# A nanobody against the helical face of a Kurthia DUF2922 protein

A glutamate stood near the beginning of a helix in the DUF2922 domain-containing protein from Kurthia, offering its carboxylate to any nearby hydrogen-bond donor. Beside it lay a hydrophobic patch, bordered by small polar side chains. This surface was the target for a series of nanobody variants. All structures and changes in binding were computed, not measured, with outcomes reflecting how a structure prediction model scored each interface.

Target sequence: MSKVLKMTFNLLPKGTFVVAVDGVKADVTETEVRTVMESIKASGVFKPKAGEIDSIASAEIVEQTTTPVIA

Starting nanobody: EVKLVESGGGLVQPGGSLRLSCAASGRISSGTFIGWYRQTPGKQRDLVAGISPSGITIYGDSVKGRFTISRDNTKNTVYLQMNSLKPEDTAVYYCAARQIDDSTGKPRDYWGQGTQVTVSS

The two are predicted to dock like this:
């Protein structure tokens, strides 16, 4: 099972910046994701060319699952 | 409370490798983010790499491709493998944990004491 976490931040003066992480586990929680995103924002680890990270916009998990009907 | 103990720092030649270890003990929740930060004199601590309990990993641009963060679930230990080291990687490296307090929603940070990494010919 494969999940991609897409974390979106708002930039100043405008725009968005996306950080994507492959292979996240099924037990990821909102609290865990919010903690990661707040740590990214607080640290300034990413310096997008279009601006500076201002706030958390959204986070999405893209999950692809396969359910076998005949094992 | 979370306690963090770093090890593995030292002196290495440019192009060399080191592996830092961060042994965590105490309450580790699903909302915990453990990161390696580094600080040179006169500068703020910069996040180098971080990892969450479920394996969400983040790398700073200056170390991406050279450093790998990982964790050993059985030992509650986070590792930073540092390859292709450069003089500009010279810093004190700190392990830190950030948790969100469930009852207040506010972050709580815990820091190790730091380990020196020196890259010099």
């Amino acid at each position: 099972m494969s999940k991609v976490l897409k974390m979106t931040f708002n930039l100043l003066p405008k725009g968005t910046f996306v950080v994507a992480v492959d292979g996240v586990k099924a037990d990821v929680t909102e609290t865990e994701v919010r903690t990661v995103m707040e740590s990214i924002k607080a640290s300034g680890v990413f310096k997008p060319k279009a601006g500076e990270i201002d706030s958390i916009a959204s986070a999405e998990i893209v999950e692809q699952t396969t359910t076998p009907v005949i094992a | 409370e979370v306690k963090l103990v770093e090890s593995g720092g030292g002196l290495v030649q440019p192009g060399g490798s080191l592996r830092l270890s961060c042994a965590a003990s105490g309450r580790i929740s699903s909302g915990t983010f453990i990161g390696w930060y580094r600080q040179t004199p006169g500068k703020q601590r910069d996040l180098v790499a971080g990892i969450s309990p479920s394996g969400i990993t983040i790398y700073g641009d200056s170390v991406k491709g050279r450093f790998t963060i990982s964790r050993d679930n059985t030992k509650n230990t986070v590792y930073l493998q540092m390859n292709s080291l450069k003089p500009e990687d010279t810093a004190v490296y700190y392990c830190a944990a950030r948790q969100i307090d469930d009852s207040t929603g506010k972050p709580r940070d815990y820091w190790g004491q730091g380990t020196q990494v020196t890259v010099s010919s």

Residues were numbered sequentially along each chain, without an antibody numbering scheme. In the starting model, the nanobody's CDR2 loop gathered around the glutamate, target E32: S52 and S54 hydrogen-bonded to it, and P53 rested against it. Binder I56 lay against target L5, V21, E32 and V36, while binder I58 covered target V36, I40 and F46.

From CDR1, F33 met target V36 and S39, and G31 made a backbone hydrogen bond to target T35. That threonine also supported R98 and I100 of CDR3. Framework residue L47 leaned on target S43 and V45. This design was the first template, meaning the best design so far, from which each new variant was made.

## CDR3 and the CDR2 turn at target E32

The CDR3 substitution R108Y was predicted to be harmless but no help, and the template was kept. Neither arginine nor tyrosine made lasting contact with the target, which probably explained why a charge could be exchanged for an aromatic ring with so little effect.

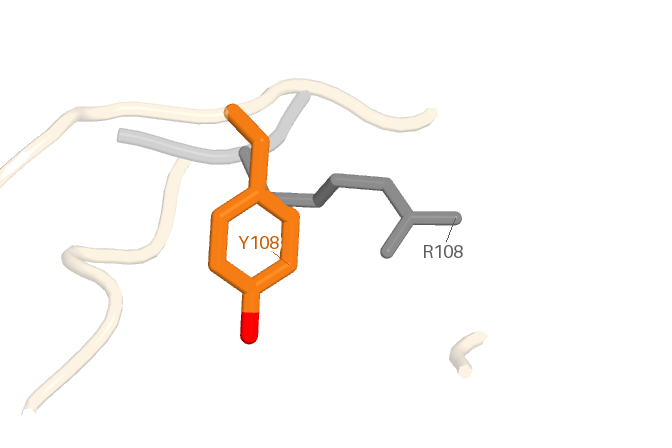
R108Y, with the old side chain in gray and the new in orange; target residues, blue in close-ups, were too distant to be drawn here. In every panel, a dashed line is a polar contact in that particular model; the text follows the consensus of the predictions, so the two can differ.

P53R outperformed the template in silico and took its place. Proline had simply rested against target E32, whereas R53 formed a backbone hydrogen bond with it, although the bond from binder G31 to target T35 was lost. No salt bridge appeared. The likely benefit was in the main chain, since replacing proline frees an amide NH that can donate to a carboxylate.

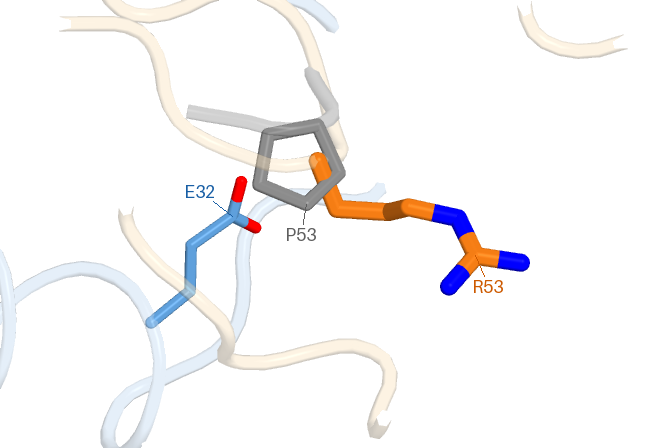
P53R beside target E32.

R53F/I56Q/Y59F was a far poorer predicted binder and was set aside. In the template, binder R53 bonded to target E32, binder Y59 grazed target F46, and binder I56 nestled among target L5, V21, V28, E32 and V36. The variant could not be placed reliably. A polar glutamine in that largely hydrophobic hollow was a plausible cause, but its effect could not be separated from the others.

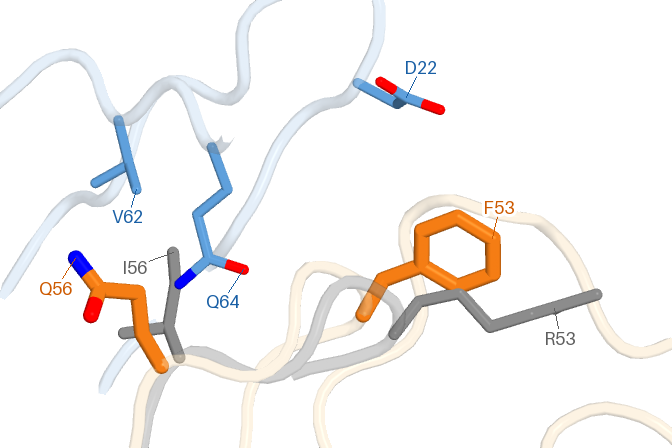
I56Q and R53F near target D22, V62 and Q64, with the old binder laid onto the new pose.

With S54E/R98H/I100S, predicted affinity fell sharply, and no trustworthy binding geometry emerged. The variant removed the serine hydroxyl that had bonded to target E32 and put a like charge in its place. It also shortened the CDR3 side chains that had met target T35 and T31. Repulsion, lost packing or both might have been responsible.

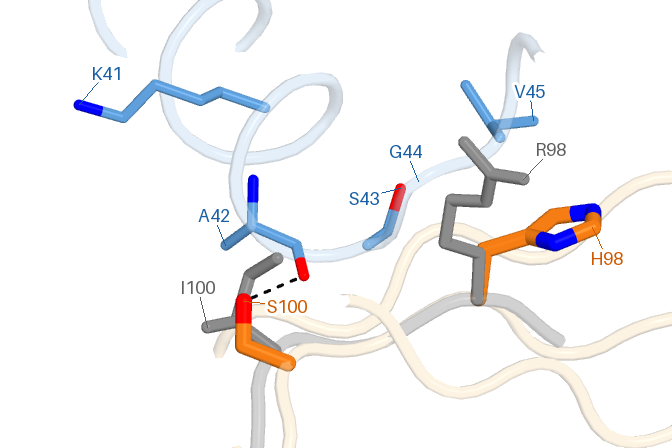
R98H and I100S near target K41, A42, S43, G44 and V45, with the old binder superposed on the new pose.

## The middle of the helix and the hydrophobic patch

G31R/F33P/I56L underperformed severely in silico, leaving the nanobody's position uncertain. Binder G31 had skimmed target T31, E32 and T35, perhaps with little room for arginine. Proline removed the ring that had covered target V36 and S39, and leucine changed the branching of the side chain in the hollow. None of these effects was isolated.

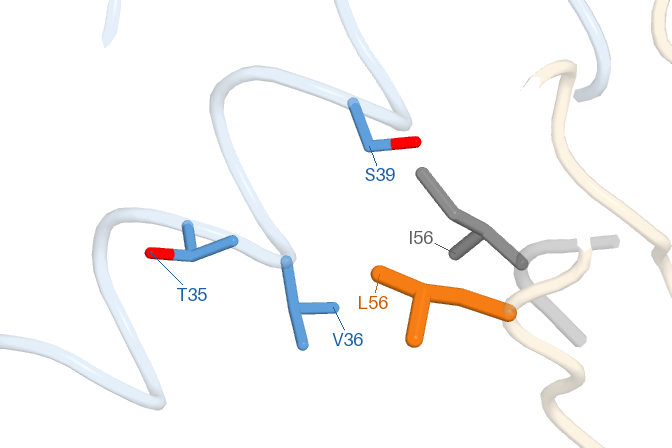
I56L with target T35, V36 and S39, the old binder overlaid on the new pose.

F33S/S52P/I56L was predicted to be very harmful, and it too lacked a dependable pose. Besides giving up the phenyl ring over target V36 and S39 and reshaping binder position 56, it removed the S52 hydroxyl that had bonded to target E32. Both the nonpolar and polar parts of the interface had probably been disturbed.

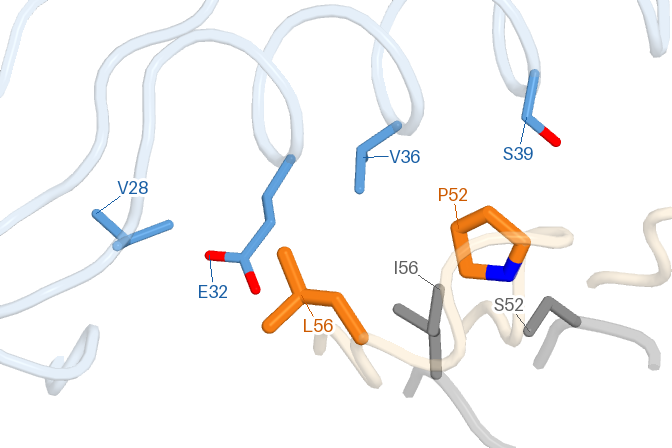
I56L and S52P with target V28, E32, V36 and S39, the old binder laid onto the new pose.

S30G/Y59N/R98I was inferior by the score and was not retained. Binder positions 30 and 59 kept their glancing contacts with target E32 and F46, respectively. Where binder R98 had lain against target T35, isoleucine only brushed T35 and S39, and the nanobody shifted. Looser contact with the helix was a possible explanation, though the other substitutions might have contributed.

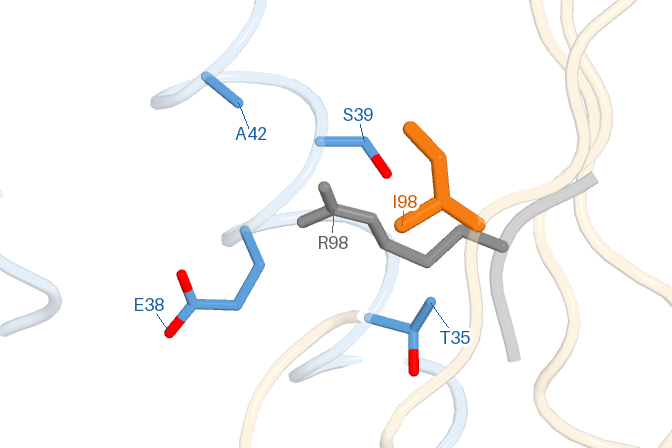
R98I facing target T35, E38, S39 and A42.

For G31K/F33Y/Y59V, predicted affinity dropped steeply. The variant added a long side chain where glycine had skirted the helix, added a hydroxyl to the ring over target V36 and S39, and shrank the residue near target F46. The resulting model was too uncertain for its contacts to reveal which change mattered.

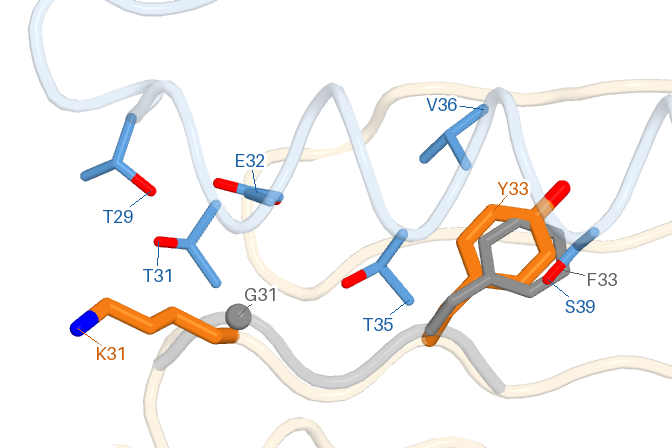
F33Y and G31K with target T29, T31, E32, T35, V36 and S39.

S30K/I56V/R98T roughly matched the template in silico and was not adopted. Binder K30 lost the serine's faint contact with target E32, while binder T98 still met target T35. The smaller V56 gave up target V28 and E32 but held L5, V21 and V36, suggesting that these were the important part of the hollow.

Elsewhere, binder R53 lost its bond to target E32. In possible compensation, binder G31 regained its bond to target T35, binder I100 settled against the same threonine, and binder P107 reached target E38.

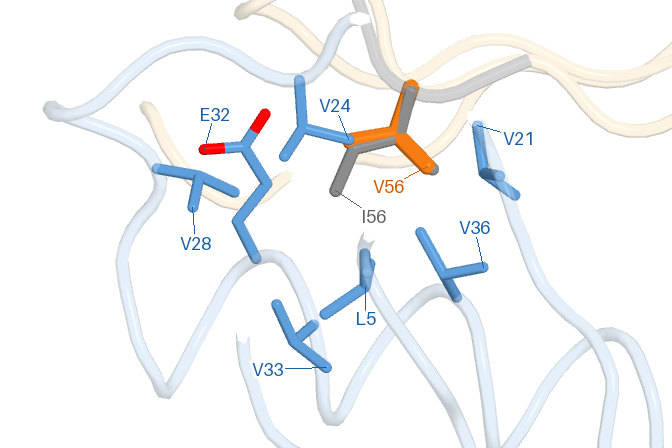
I56V among target L5, V21, V24, V28, E32, V33 and V36.

F33S/S54R/I56Y was far inferior by the score, and the model found no convincing way to seat it. It stripped the ring from target V36 and S39, replaced a serine bonded to target E32 with a long arginine, and put a bulky tyrosine at the hollow. Lost packing and crowding were both possible causes.

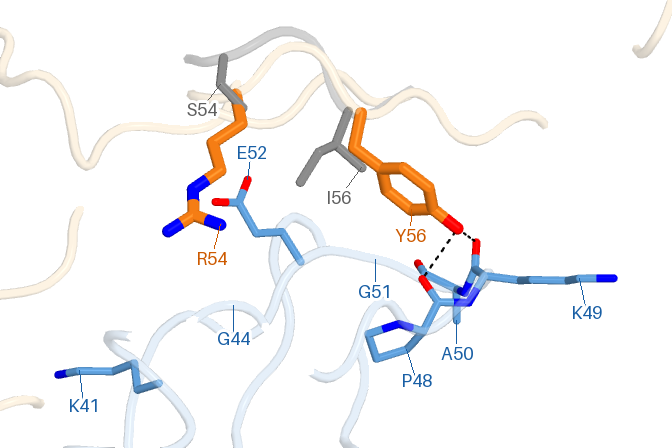
I56Y and S54R near target K41, G44, P48, K49, A50, G51 and E52, with the old binder superposed on the new pose.

## Along the helix from target E32 to S39

R53N left predicted affinity essentially unchanged, so arginine stayed. Asparagine kept the backbone hydrogen bond to target E32, and the bond between binder G31 and target T35 returned. That a short, neutral residue served about as well supported the inference that the earlier gain came from removing proline more than from adding charge.

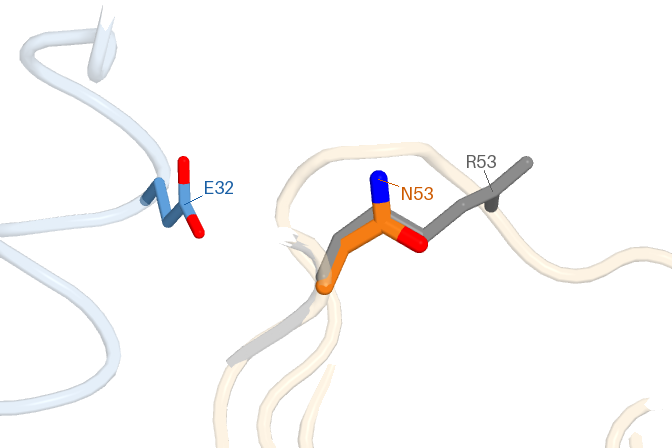
R53N beside target E32.

F33Y on its own was predicted to be harmful. Tyrosine lay against target V36 and S39 just as phenylalanine had, so the contacts did not explain the decline. One possibility was the cost of partly burying a hydroxyl without a hydrogen-bond partner.

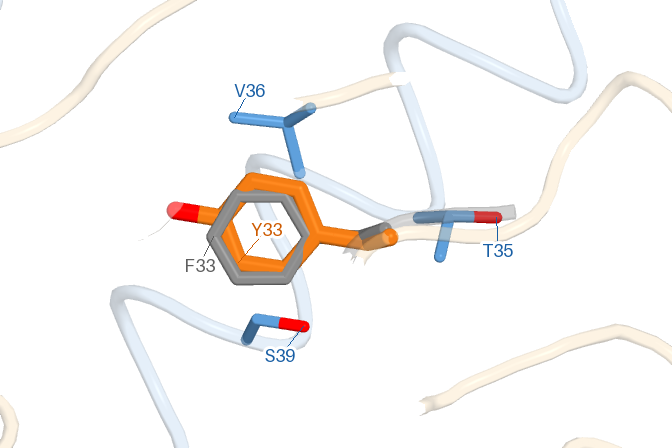
F33Y over target T35, V36 and S39.

F33L/R53P/I100T was a much poorer predicted binder. Leucine kept target V36 but no longer reached S39, and the restored proline rested on target E32 without bonding to it. Binder I58 also slipped off target V36 and F46. Position 100 traded its contact with target T31 for a hydrogen bond to T35, which binder G31 bonded to as well, but these gains apparently could not offset the losses.

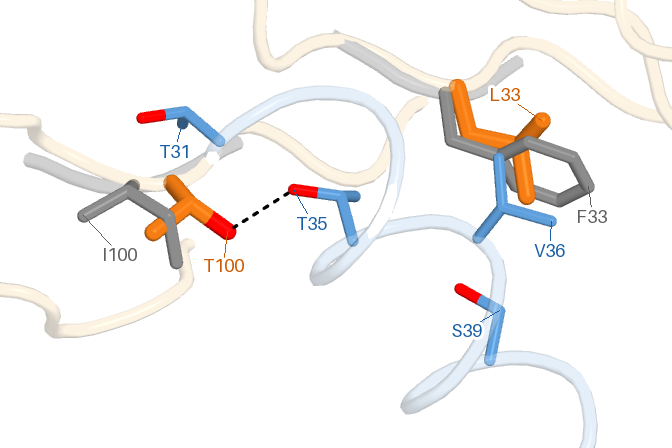
F33L and I100T with target T31, T35, V36 and S39.

## The rim of the interface

P107K was level with the template by the score and was not carried forward. Proline had made no stable contact, whereas lysine formed a salt bridge with target E38. Binder G31 and I100 also engaged target T35, and binder D102 hydrogen-bonded to target T31. The added contacts did not explain the flat result, although exposed ion pairs often yield little because water solvates the separate charges well.

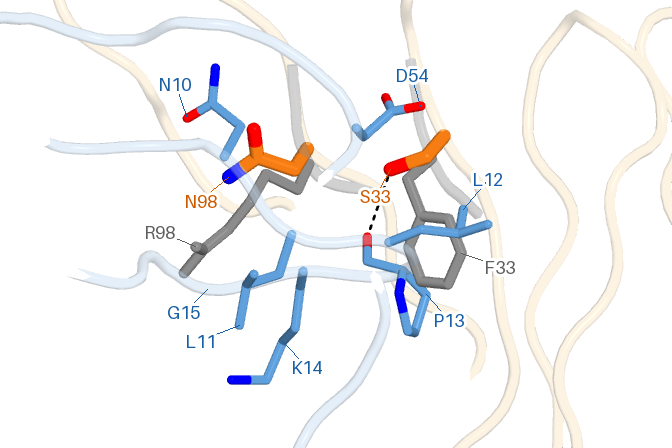
R98N and F33S near target N10, L11, L12, P13, K14, G15 and D54.



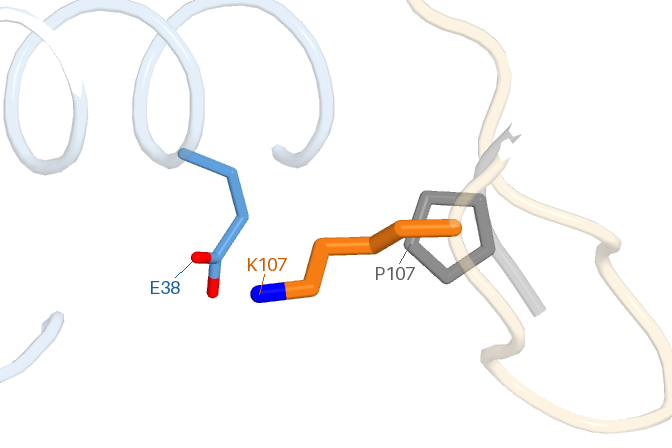
P107K facing target E38.

Just before that variant, F33S/S52N/R98N had underperformed the same template badly in silico, with no credible pose. It altered the side chains that met target V36 and S39, E32, and T35, respectively, so no single substitution could be blamed.

With G31S/S103R/D109K, predicted affinity rose, and the variant became the template. Binder S31 lay against target T31, where glycine had only skimmed the helix, and binder I56 drew away from target E32. Positions 103 and 109 made no lasting contact before or after. The serine's fit might have helped, as might added positive charge near a helix bearing glutamates.

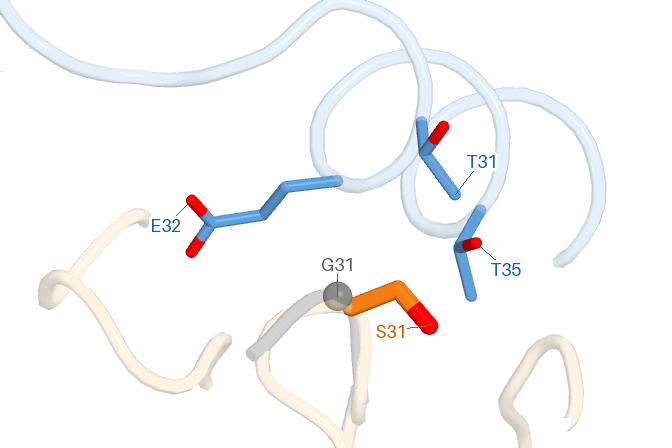
G31S with target T31, E32 and T35.

T32S/R98D/P107K was superior by the score and replaced the template. Binder position 32 stayed clear of the target. Binder R98 had by then lain against target T35 and S39 and hydrogen-bonded to S39; aspartate kept only the bond. Binder K107, unlike proline, ran alongside target E38 and formed a salt bridge with it. Since P107K alone had been neutral in the earlier template, the gain could not be assigned to the lysine alone.

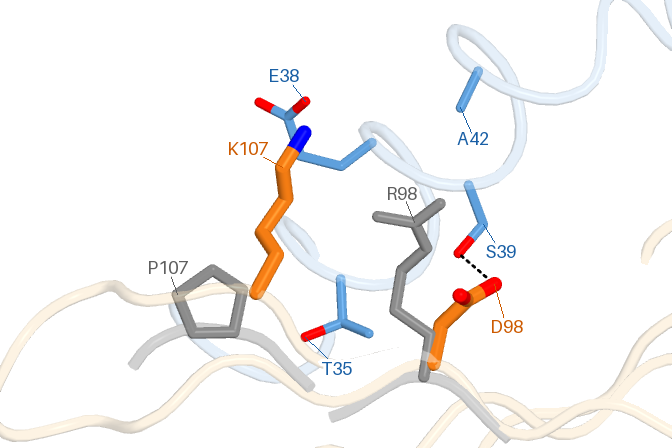
R98D and P107K with target T35, E38, S39 and A42.

T57I was predicted to make no real difference, and threonine was kept. Both side chains merely grazed target V21, so the extra hydrophobic surface probably remained unburied.

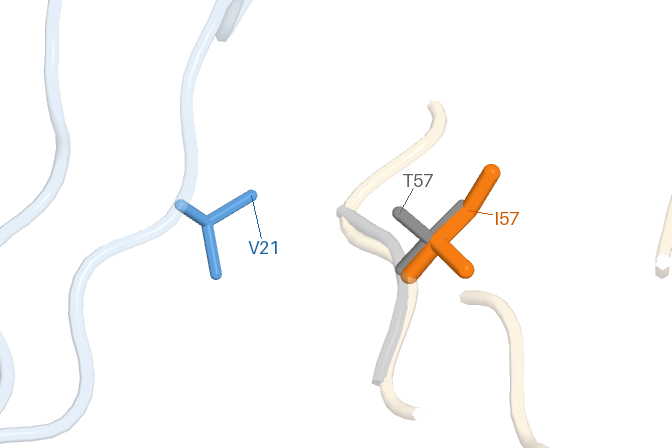
T57I near target V21.

## The interface as a whole

The best design carried G31S/T32S/P53R/R98D/S103R/P107K/D109K. It was a far better predicted binder than the starting nanobody, and its interface was modelled with confidence.

Final nanobody: EVKLVESGGGLVQPGGSLRLSCAASGRISSSSFIGWYRQTPGKQRDLVAGISRSGITIYGDSVKGRFTISRDNTKNTVYLQMNSLKPEDTAVYYCAADQIDDRTGKKRKYWGQGTQVTVSS

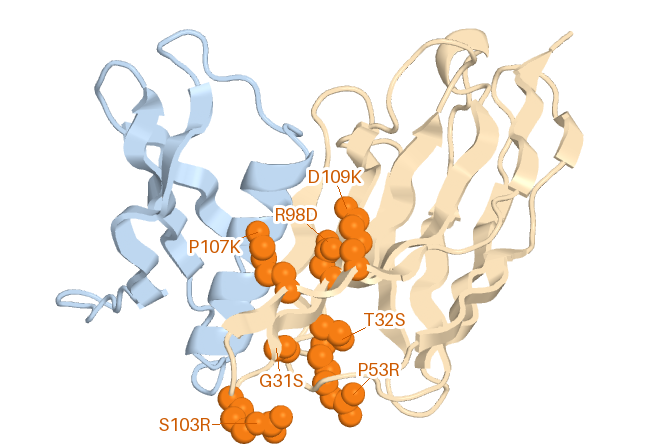
The final complex, with the target in pale blue, the nanobody in pale orange and the side chains that differed from the start as orange spheres.

The predictions favored a binder that surrounded target E32 with hydrogen-bond donors: serines at positions 52 and 54, and a free backbone NH at 53, supplied by either arginine or asparagine. Beside them, they favored nonpolar cover, with F33 over target V36 and S39 and a β-branched isoleucine or valine at 56 against target L5, V21 and V36. Binder I58 and L47 extended this cover toward target F46 and V45, though neither was varied.

At the rim, the preferred combination placed a small serine at binder position 31, I100 against target T31, R34 and T35, D98 toward target S39, and K107 toward target E38. The predictions disfavored proline at 53 and tyrosine at 33, and every variant that replaced F33 fared worse. Long side chains at 31, polar or bulky ones at 56, and loss of either serine at target E32 also appeared best avoided, although each was tested only alongside other substitutions.